The surface covered here is a patchwork of loops and stretches of helix on a bacterial RES domain-containing protein, with tyrosines and prolines scattered among polar and charged side chains. A 92-residue minibinder lies across it, using mainly its second and third helices. Every structure and every effect on binding described here comes from computation, not experiment.

Target sequence: MIVYRVANVKYKDSTLSGIGAEKVGGRWNSVGTRAVYCSENISLALLEYYVHSENIAYLPKKILIAKIKFPDEFVIEELDELPERWSQYPYSSKTTKVFTEVAKDINRFALKVPSTIVSLESNIILNPLFKEFGKVQIVEFIELPINDRLKKDKH

Starting binder: QTLLERIDRLRRSVDARYAEAARAIRASGNEELLGFLERDYRRAQQLLDEGRAGESELSFDELEDRMQTLIERMRGLAEVNAEEEAARRAAQ

Computed backbone of the complex, before any changes:
Amino acid sequence: MIVYRVANVKYKDSTLSGIGAEKVGGRWNSVGTRAVYCSENISLALLEYYVHSENIAYLPKKILIAKIKFPDEFVIEELDELPERWSQYPYSSKTTKVFTEVAKDINRFALKVPSTIVSLESNIILNPLFKEFGKVQIVEFIELPINDRLKKDKH
Amino acid sequence: QTLLERIDRLRRSVDARYAEAARAIRASGNEELLGFLERDYRRAQQLLDEGRAGESELSFDELEDRMQTLIERMRGLAEVNAEEEAARRAAQ
Repeated sequence: MIVYRVANVKYKDSTLSGIGAEKVGGRWNSVGTRAVYCSENISLALLEYYVHSENIAYLPKKILIAKIKFPDEFVIEELDELPERWSQYPYSSKTTKVFTEVAKDINRFALKVPSTIVSLESNIILNPLFKEFGKVQIVEFIELPINDRLKKDKH
Repeated sequence: QTLLERIDRLRRSVDARYAEAARAIRASGNEELLGFLERDYRRAQQLLDEGRAGESELSFDELEDRMQTLIERMRGLAEVNAEEEAARRAAQ
């Protein structure tokens, strides 16, 4: 199976480590819990990245996208129900504890969660402590230019 | 304690965390991290103002939970900044 993640140029070698989310938290993980946030397709990964940027003008002219592959037999869990106000920002412990519980178990690989940006599409959060995580591979880094039309708000 | 006093205490906690992180990140000149920090602070201020004005759909417990999430995130941004500073100095 293939998923996509915008790689941080400063931390390219740490793309699968989950350390960034461990340090600053995420919607579905608490601070202190490693989590690797991925998207089902490149366009969603880009949208997620752009929405979280405060000022797109400070981004590099090119974005790195990690194309990540893992065995099809790896189980991706889904949520039975969503917490109330799960899509709001800032997020609450009602969502941050969800993947935190998954990540405590080395037998649990991944959780599929809805996107707050495209609600009919999903992000996939990987547990870097999963016992077979060594089978997760970055098969390539894809360089994409930042589209200048996204920066035209100067007018 | 009154609801307003609890909200004002929560604001002081947010303000203190922001001030500490902002001082360090501005001194480093890290525009990307500063952008994230300022977005988080503006959002926190908006929610605290709404709570104080009685215009929030959030209970105080939910407001507090969301503010603690932002406080932890601001601390994390400052830690990332400190690590980048240390790495830059070691490379010189």

At the outset, the binder's second helix meets target His52, Glu54 and Tyr58, its third helix reaches target Lys23 and Val24, and both touch the target loop around Tyr89 and Pro90. Substitutions are always in the binder. Each design is built on, and compared with, the best one so far, called the parent.

Design 1 combines Glu32→Gln, Arg42→Lys and Arg66→Val, and predicted binding is essentially unchanged. Position 32 has no stable contact either way. Lys42 drops the salt bridge to target Glu54, while Val66 still rests on target Pro90 but gives up arginine's hydrogen bonds to the loop backbone. New salt bridges, from binder Arg39 to target Glu54 and binder Glu62 to target Lys94, may compensate. The starting binder remains the parent.

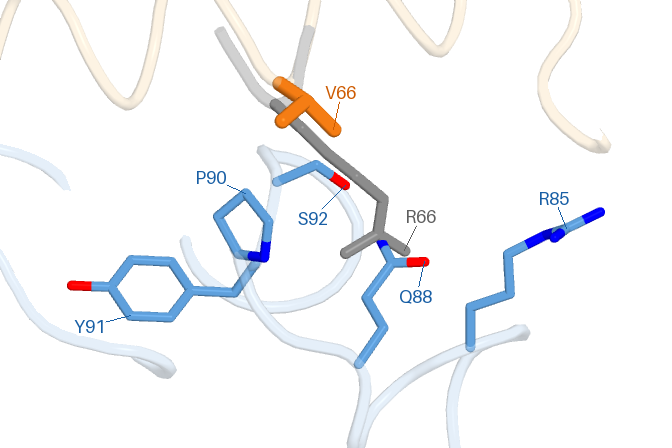
Arg66→Val, with the old side chain in gray, the new in orange, and target Arg85, Gln88, Pro90, Tyr91 and Ser92 in blue. Here and below, any dashes link polar atoms that lie close in one sampled model; some don't hold up in repeat predictions, and the text doesn't count them.

Design 2 makes one substitution, Arg39→Tyr, which is predicted to weaken binding sharply. The arginine hydrogen-bonds to target Tyr89 and the backbone of target His52, and lies against target Glu54. The variant cannot be placed on the target with confidence, so what the tyrosine does is unclear. It is set aside.

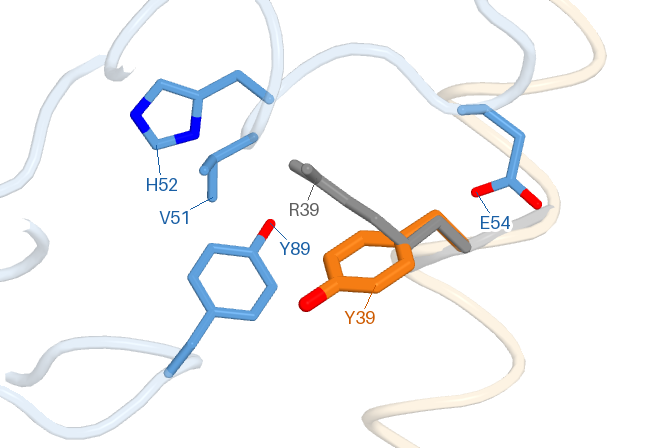
Arg39→Tyr, laid onto the parent's pose, near target Val51, His52, Glu54 and Tyr89.

Design 3 joins Arg39→Tyr with Arg43→Trp and Leu70→Val, a combination predicted to boost binding. Tyr39 now lies along target Val51 through Glu54 and touches target Tyr89. Trp43 covers target Tyr89 and Pro90 as the arginine did, though without its backbone hydrogen bond. The shorter Val70 keeps target Pro90 and lets go of Tyr89. Farther off, binder Glu32 gains hydrogen bonds to target Tyr49 and Tyr58.

Aromatic rings make natural partners for tyrosine and proline, and a smaller residue at 70 might leave them room. No substitution can be credited alone, but the contrast with design 2 shows that Tyr39 depends on its context. All three are carried forward in the new parent.

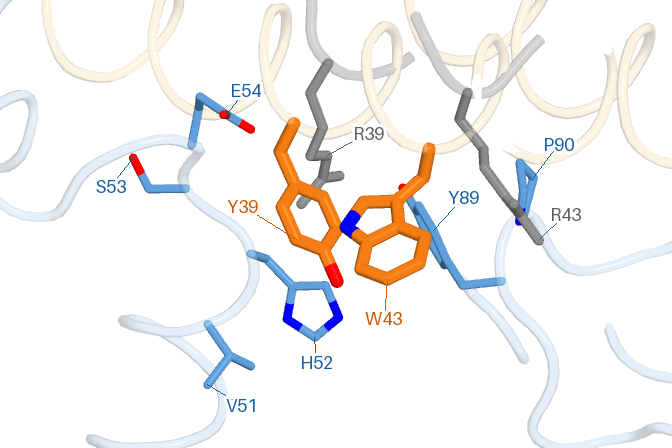
Arg39→Tyr and Arg43→Trp beside target Val51, His52, Ser53, Glu54, Tyr89 and Pro90.

In design 4, Glu38→Asp, Arg73→Lys and Glu84→Asn leave predicted binding about where it was. Asp38 still touches target Glu54, and Asn84 adds a hydrogen bond to its existing neighbor, target Tyr11. Lys73 stays against target Val24, exchanging hydrogen bonds with target Gly25 and Tyr91 for one with Tyr89. Similar side chains appear to do similar jobs here, and the parent stands.

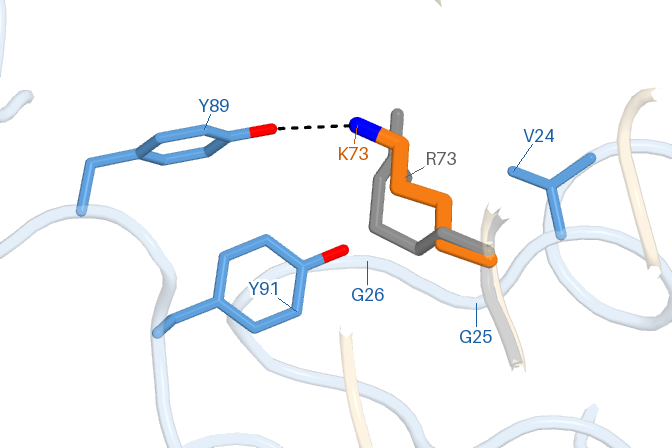
Arg73→Lys among target Val24, Gly25, Gly26, Tyr89 and Tyr91.

Design 5 brings Glu31→Lys, Phe36→Met and Arg42→Val, which together are predicted to diminish binding. Glu31 touches target Tyr58 and pairs with target Lys154, whereas a lysine, bearing the opposite charge, holds on to neither. Val42 cannot replace the salt bridge to target Glu54. Met36 leaves the phenylalanine's site among target Tyr49, His52, Ser53 and Leu59 for Ile56. Binder Glu32 also loses its hold, suggesting that this stretch of helix loosens as a whole. None is kept.

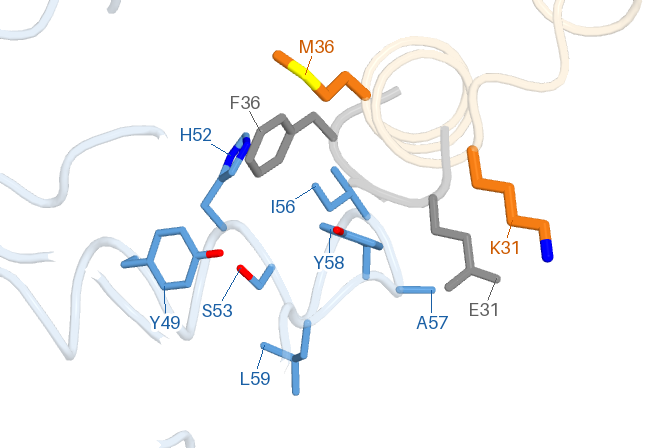
Phe36→Met and Glu31→Lys, with target Tyr49, His52, Ser53, Ile56, Ala57, Tyr58 and Leu59.

Design 6 carries Glu72→Lys alone, and the substitution is predicted to weaken binding greatly. The glutamate only grazes target Val31, and the lysine actually makes fuller contact with it. The losses appear on the other helix, where binder Glu32 parts from target Tyr58 and Pro60, and binder Phe36 from target Tyr49. Local contacts do not explain the result, though the charge reversal may shift how the binder sits. Glu72 stays.

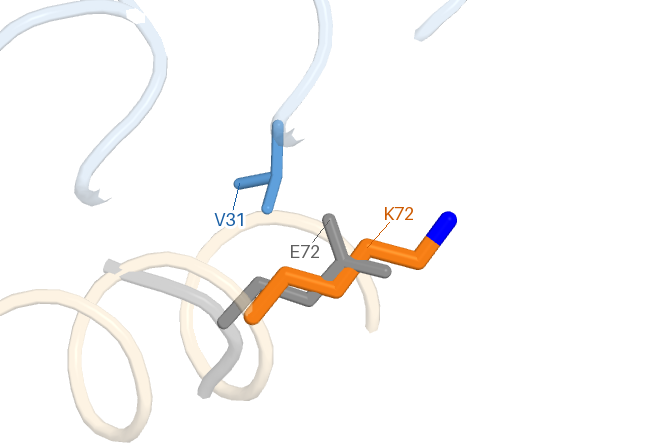
Glu72→Lys next to target Val31.

With Arg66→Trp, design 7 is predicted to diminish binding severely. The parent's arginine runs along the target loop, donating hydrogen bonds to the backbone of Arg85, Gln88 and Pro90. Tryptophan covers much of the same surface and hydrogen-bonds to target Ser92, but makes none of those backbone bonds. A rigid ring seems a poor stand-in for a flexible side chain tipped with several donors. The parent is unchanged.

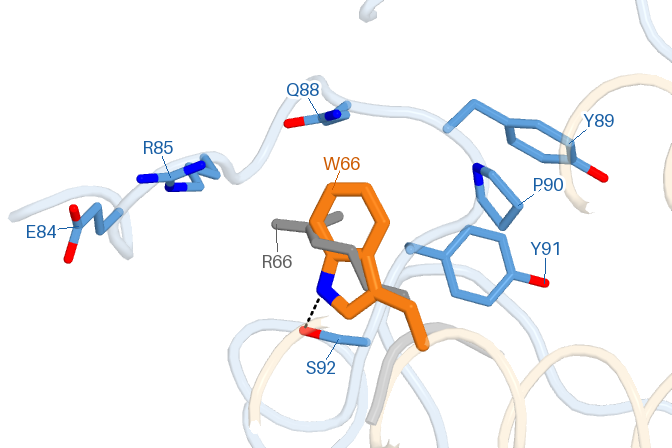
Arg66→Trp against target Glu84, Arg85 and the loop from Gln88 to Ser92.

Design 8 introduces Thr69→Ile, which is predicted to strengthen binding. In this parent the threonine simply rests on target Tyr91, its original hydrogen bond to that backbone having vanished in design 3. Isoleucine keeps the branched shape, replaces the hydroxyl with hydrocarbon, and extends to target Ser92 and Ser93. The broader packing probably outweighs small losses nearby, including the hydrogen bond from binder Arg66 to target Gln88. This becomes the parent.

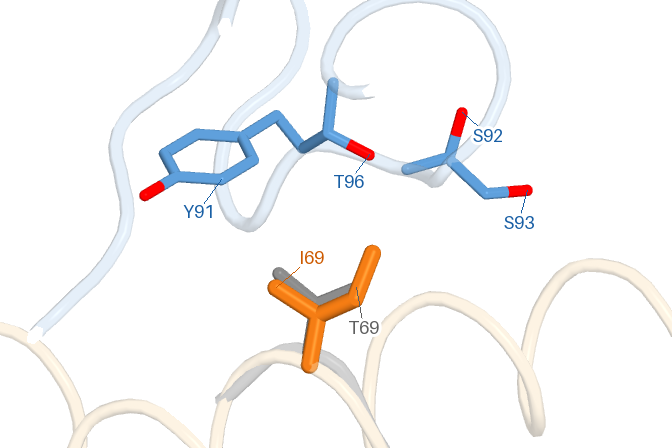
Thr69→Ile beside target Tyr91, Ser92, Ser93 and Thr96.

Design 9, Leu77→Thr, is predicted to weaken binding drastically. Leucine makes a hydrophobic contact with target Val24, and the variant yields no reliable model of the complex. Threonine is shorter, more polar and less at home in a helix, any of which could matter. Leu77 is retained.

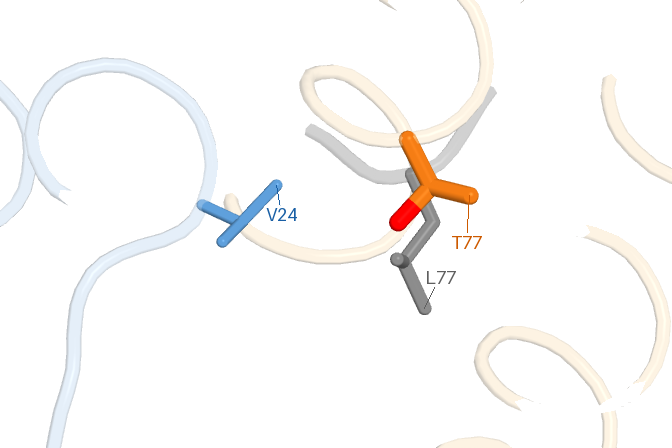
Leu77→Thr opposite target Val24.

Design 10 makes the substitution Arg66→Leu and is predicted to diminish binding steeply. Leucine touches target Tyr91 and Ser92 but cannot hydrogen-bond to the backbone of Arg85 or Pro90. The second helix also rearranges, losing the salt bridge to target Lys154 and the hydrogen bonds from binder Glu32. Arginine's polar tip looks valuable in these later parents, although valine was tolerated alongside other changes in design 1. The parent keeps Arg66.

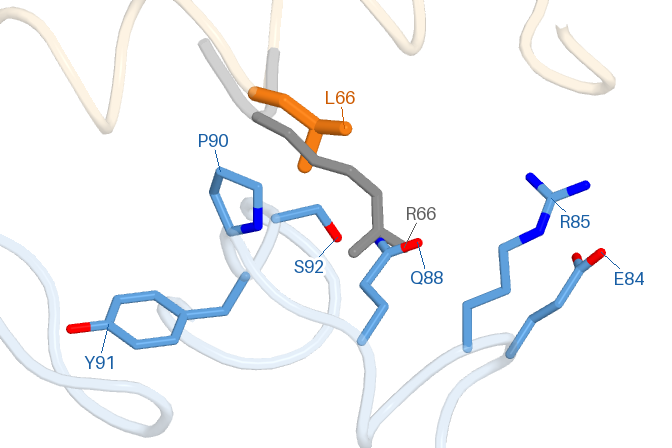
Arg66→Leu near target Glu84, Arg85, Gln88, Pro90, Tyr91 and Ser92.

Phe36→Tyr, Tyr39→Arg and Arg66→Ser make up design 11, and are jointly predicted to weaken binding. Tyr36 keeps target His52 and Ser53 but loses Tyr49 and Leu59. Arg39 hydrogen-bonds to target Val51 and Tyr89, while Ser66 hydrogen-bonds to target Gln88 and Tyr91 without the arginine's extensive packing. Salt bridges to target Lys154 and Lys10 also disappear. The cost cannot be assigned to any one substitution, and none is adopted.

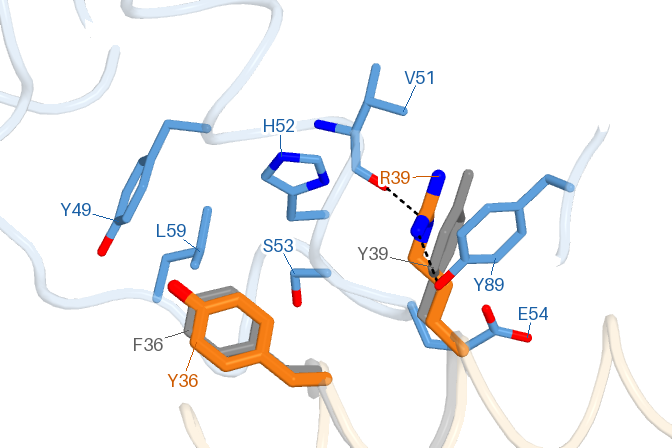
Tyr39→Arg and Phe36→Tyr amid target Tyr49, Val51 through Glu54, Leu59 and Tyr89.

In design 12, Phe36→Ala has little effect on predicted binding. The ring touches target Tyr49, His52, Ser53 and Leu59, while alanine merely brushes His52 and Ser53. New contacts from binder Leu34 to target Tyr58 and binder Asp65 to target Ser92 may fill in. A well-packed residue can evidently be dispensable, which hints that the losses in designs 5 and 11 arose elsewhere. With no clear gain, Phe36 stays.

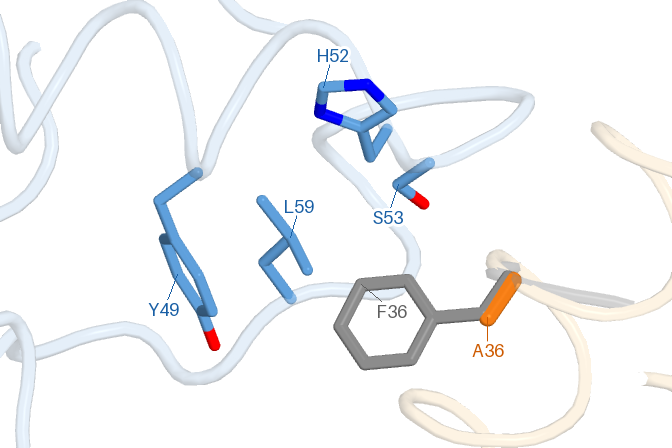
Phe36→Ala facing target Tyr49, His52, Ser53 and Leu59.

Design 13 combines Trp43→Arg, Arg66→Leu and Ile69→Thr, and is predicted to diminish binding heavily. Arg43 and Thr69 recover their original hydrogen bonds to the backbone of target Tyr89 and Tyr91, but Thr69 no longer reaches target Ser92 or Ser93, and Leu66 again lacks backbone bonds. Because Arg66→Leu is so costly alone, this says little about the worth of Trp43. The parent holds.

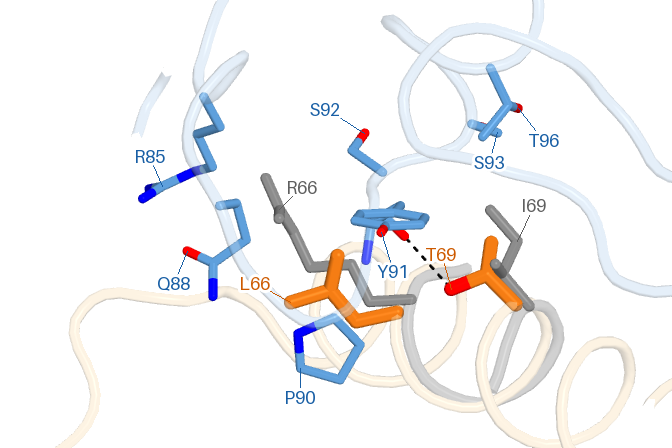
Arg66→Leu and Ile69→Thr along target Arg85, Gln88, Pro90 through Ser93, and Thr96.

For design 14, Arg73→Tyr is predicted to weaken binding by a wide margin. Arginine lies against target Val24 and Tyr91, hydrogen-bonding to the latter and to the backbone of target Gly25. No trustworthy placement emerges with tyrosine. Since lysine was tolerated in design 4, the site probably prefers a long, flexible, positive side chain. Arg73 remains.

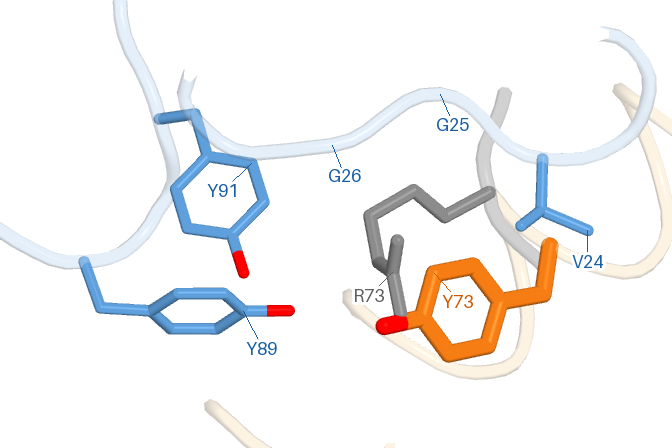
Arg73→Tyr near target Val24, Gly25, Gly26, Tyr89 and Tyr91.

Design 15 groups Glu31→Val, Tyr39→Arg and Arg66→Leu, and is predicted to diminish binding substantially. Val31 keeps target Tyr58 but cannot pair with Lys154. Arg39 touches only target Glu54 and Tyr89, and Leu66 packs against the loop without hydrogen-bonding to it. Binder Glu32 loses its contacts too. The leucine alone could account for the drop, and the variant is discarded.

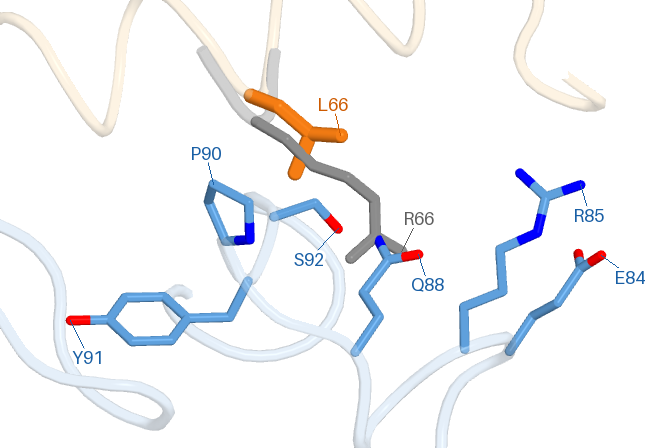
Arg66→Leu with target Glu84, Arg85, Gln88, Pro90, Tyr91 and Ser92.

The best overall is design 8, carrying Arg39→Tyr, Arg43→Trp, Thr69→Ile and Leu70→Val. Its interface is modelled with confidence, and it is predicted to bind far more strongly than the starting binder.

Final binder: QTLLERIDRLRRSVDARYAEAARAIRASGNEELLGFLEYDYRWAQQLLDEGRAGESELSFDELEDRMQIVIERMRGLAEVNAEEEAARRAAQ

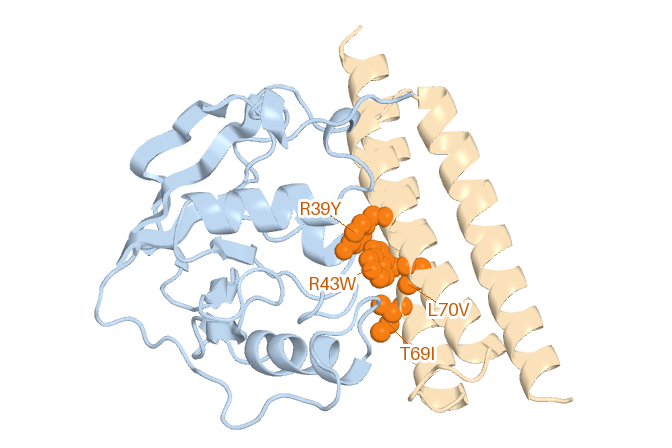
The final complex, with the target in pale blue, the binder in pale orange, and side chains that differ from the start as orange spheres.

The predictions favor a binder that embraces the target loop from Tyr89 to Ser93 with both nonpolar packing and hydrogen bonds. On the binder, that means Tyr39, Trp43 and Val70 as a set, isoleucine at 69, and arginine at 66 to engage the loop backbone. Near target Val24, they favor leucine at 77 and arginine or perhaps lysine at 73. More tentatively, they support Glu31 opposite target Lys154 and Arg42 opposite target Glu54, while position 36 can shrink to alanine. They argue against Tyr39 without its partners, tryptophan or leucine at 66, lysine at 72, tyrosine at 73 and threonine at 77.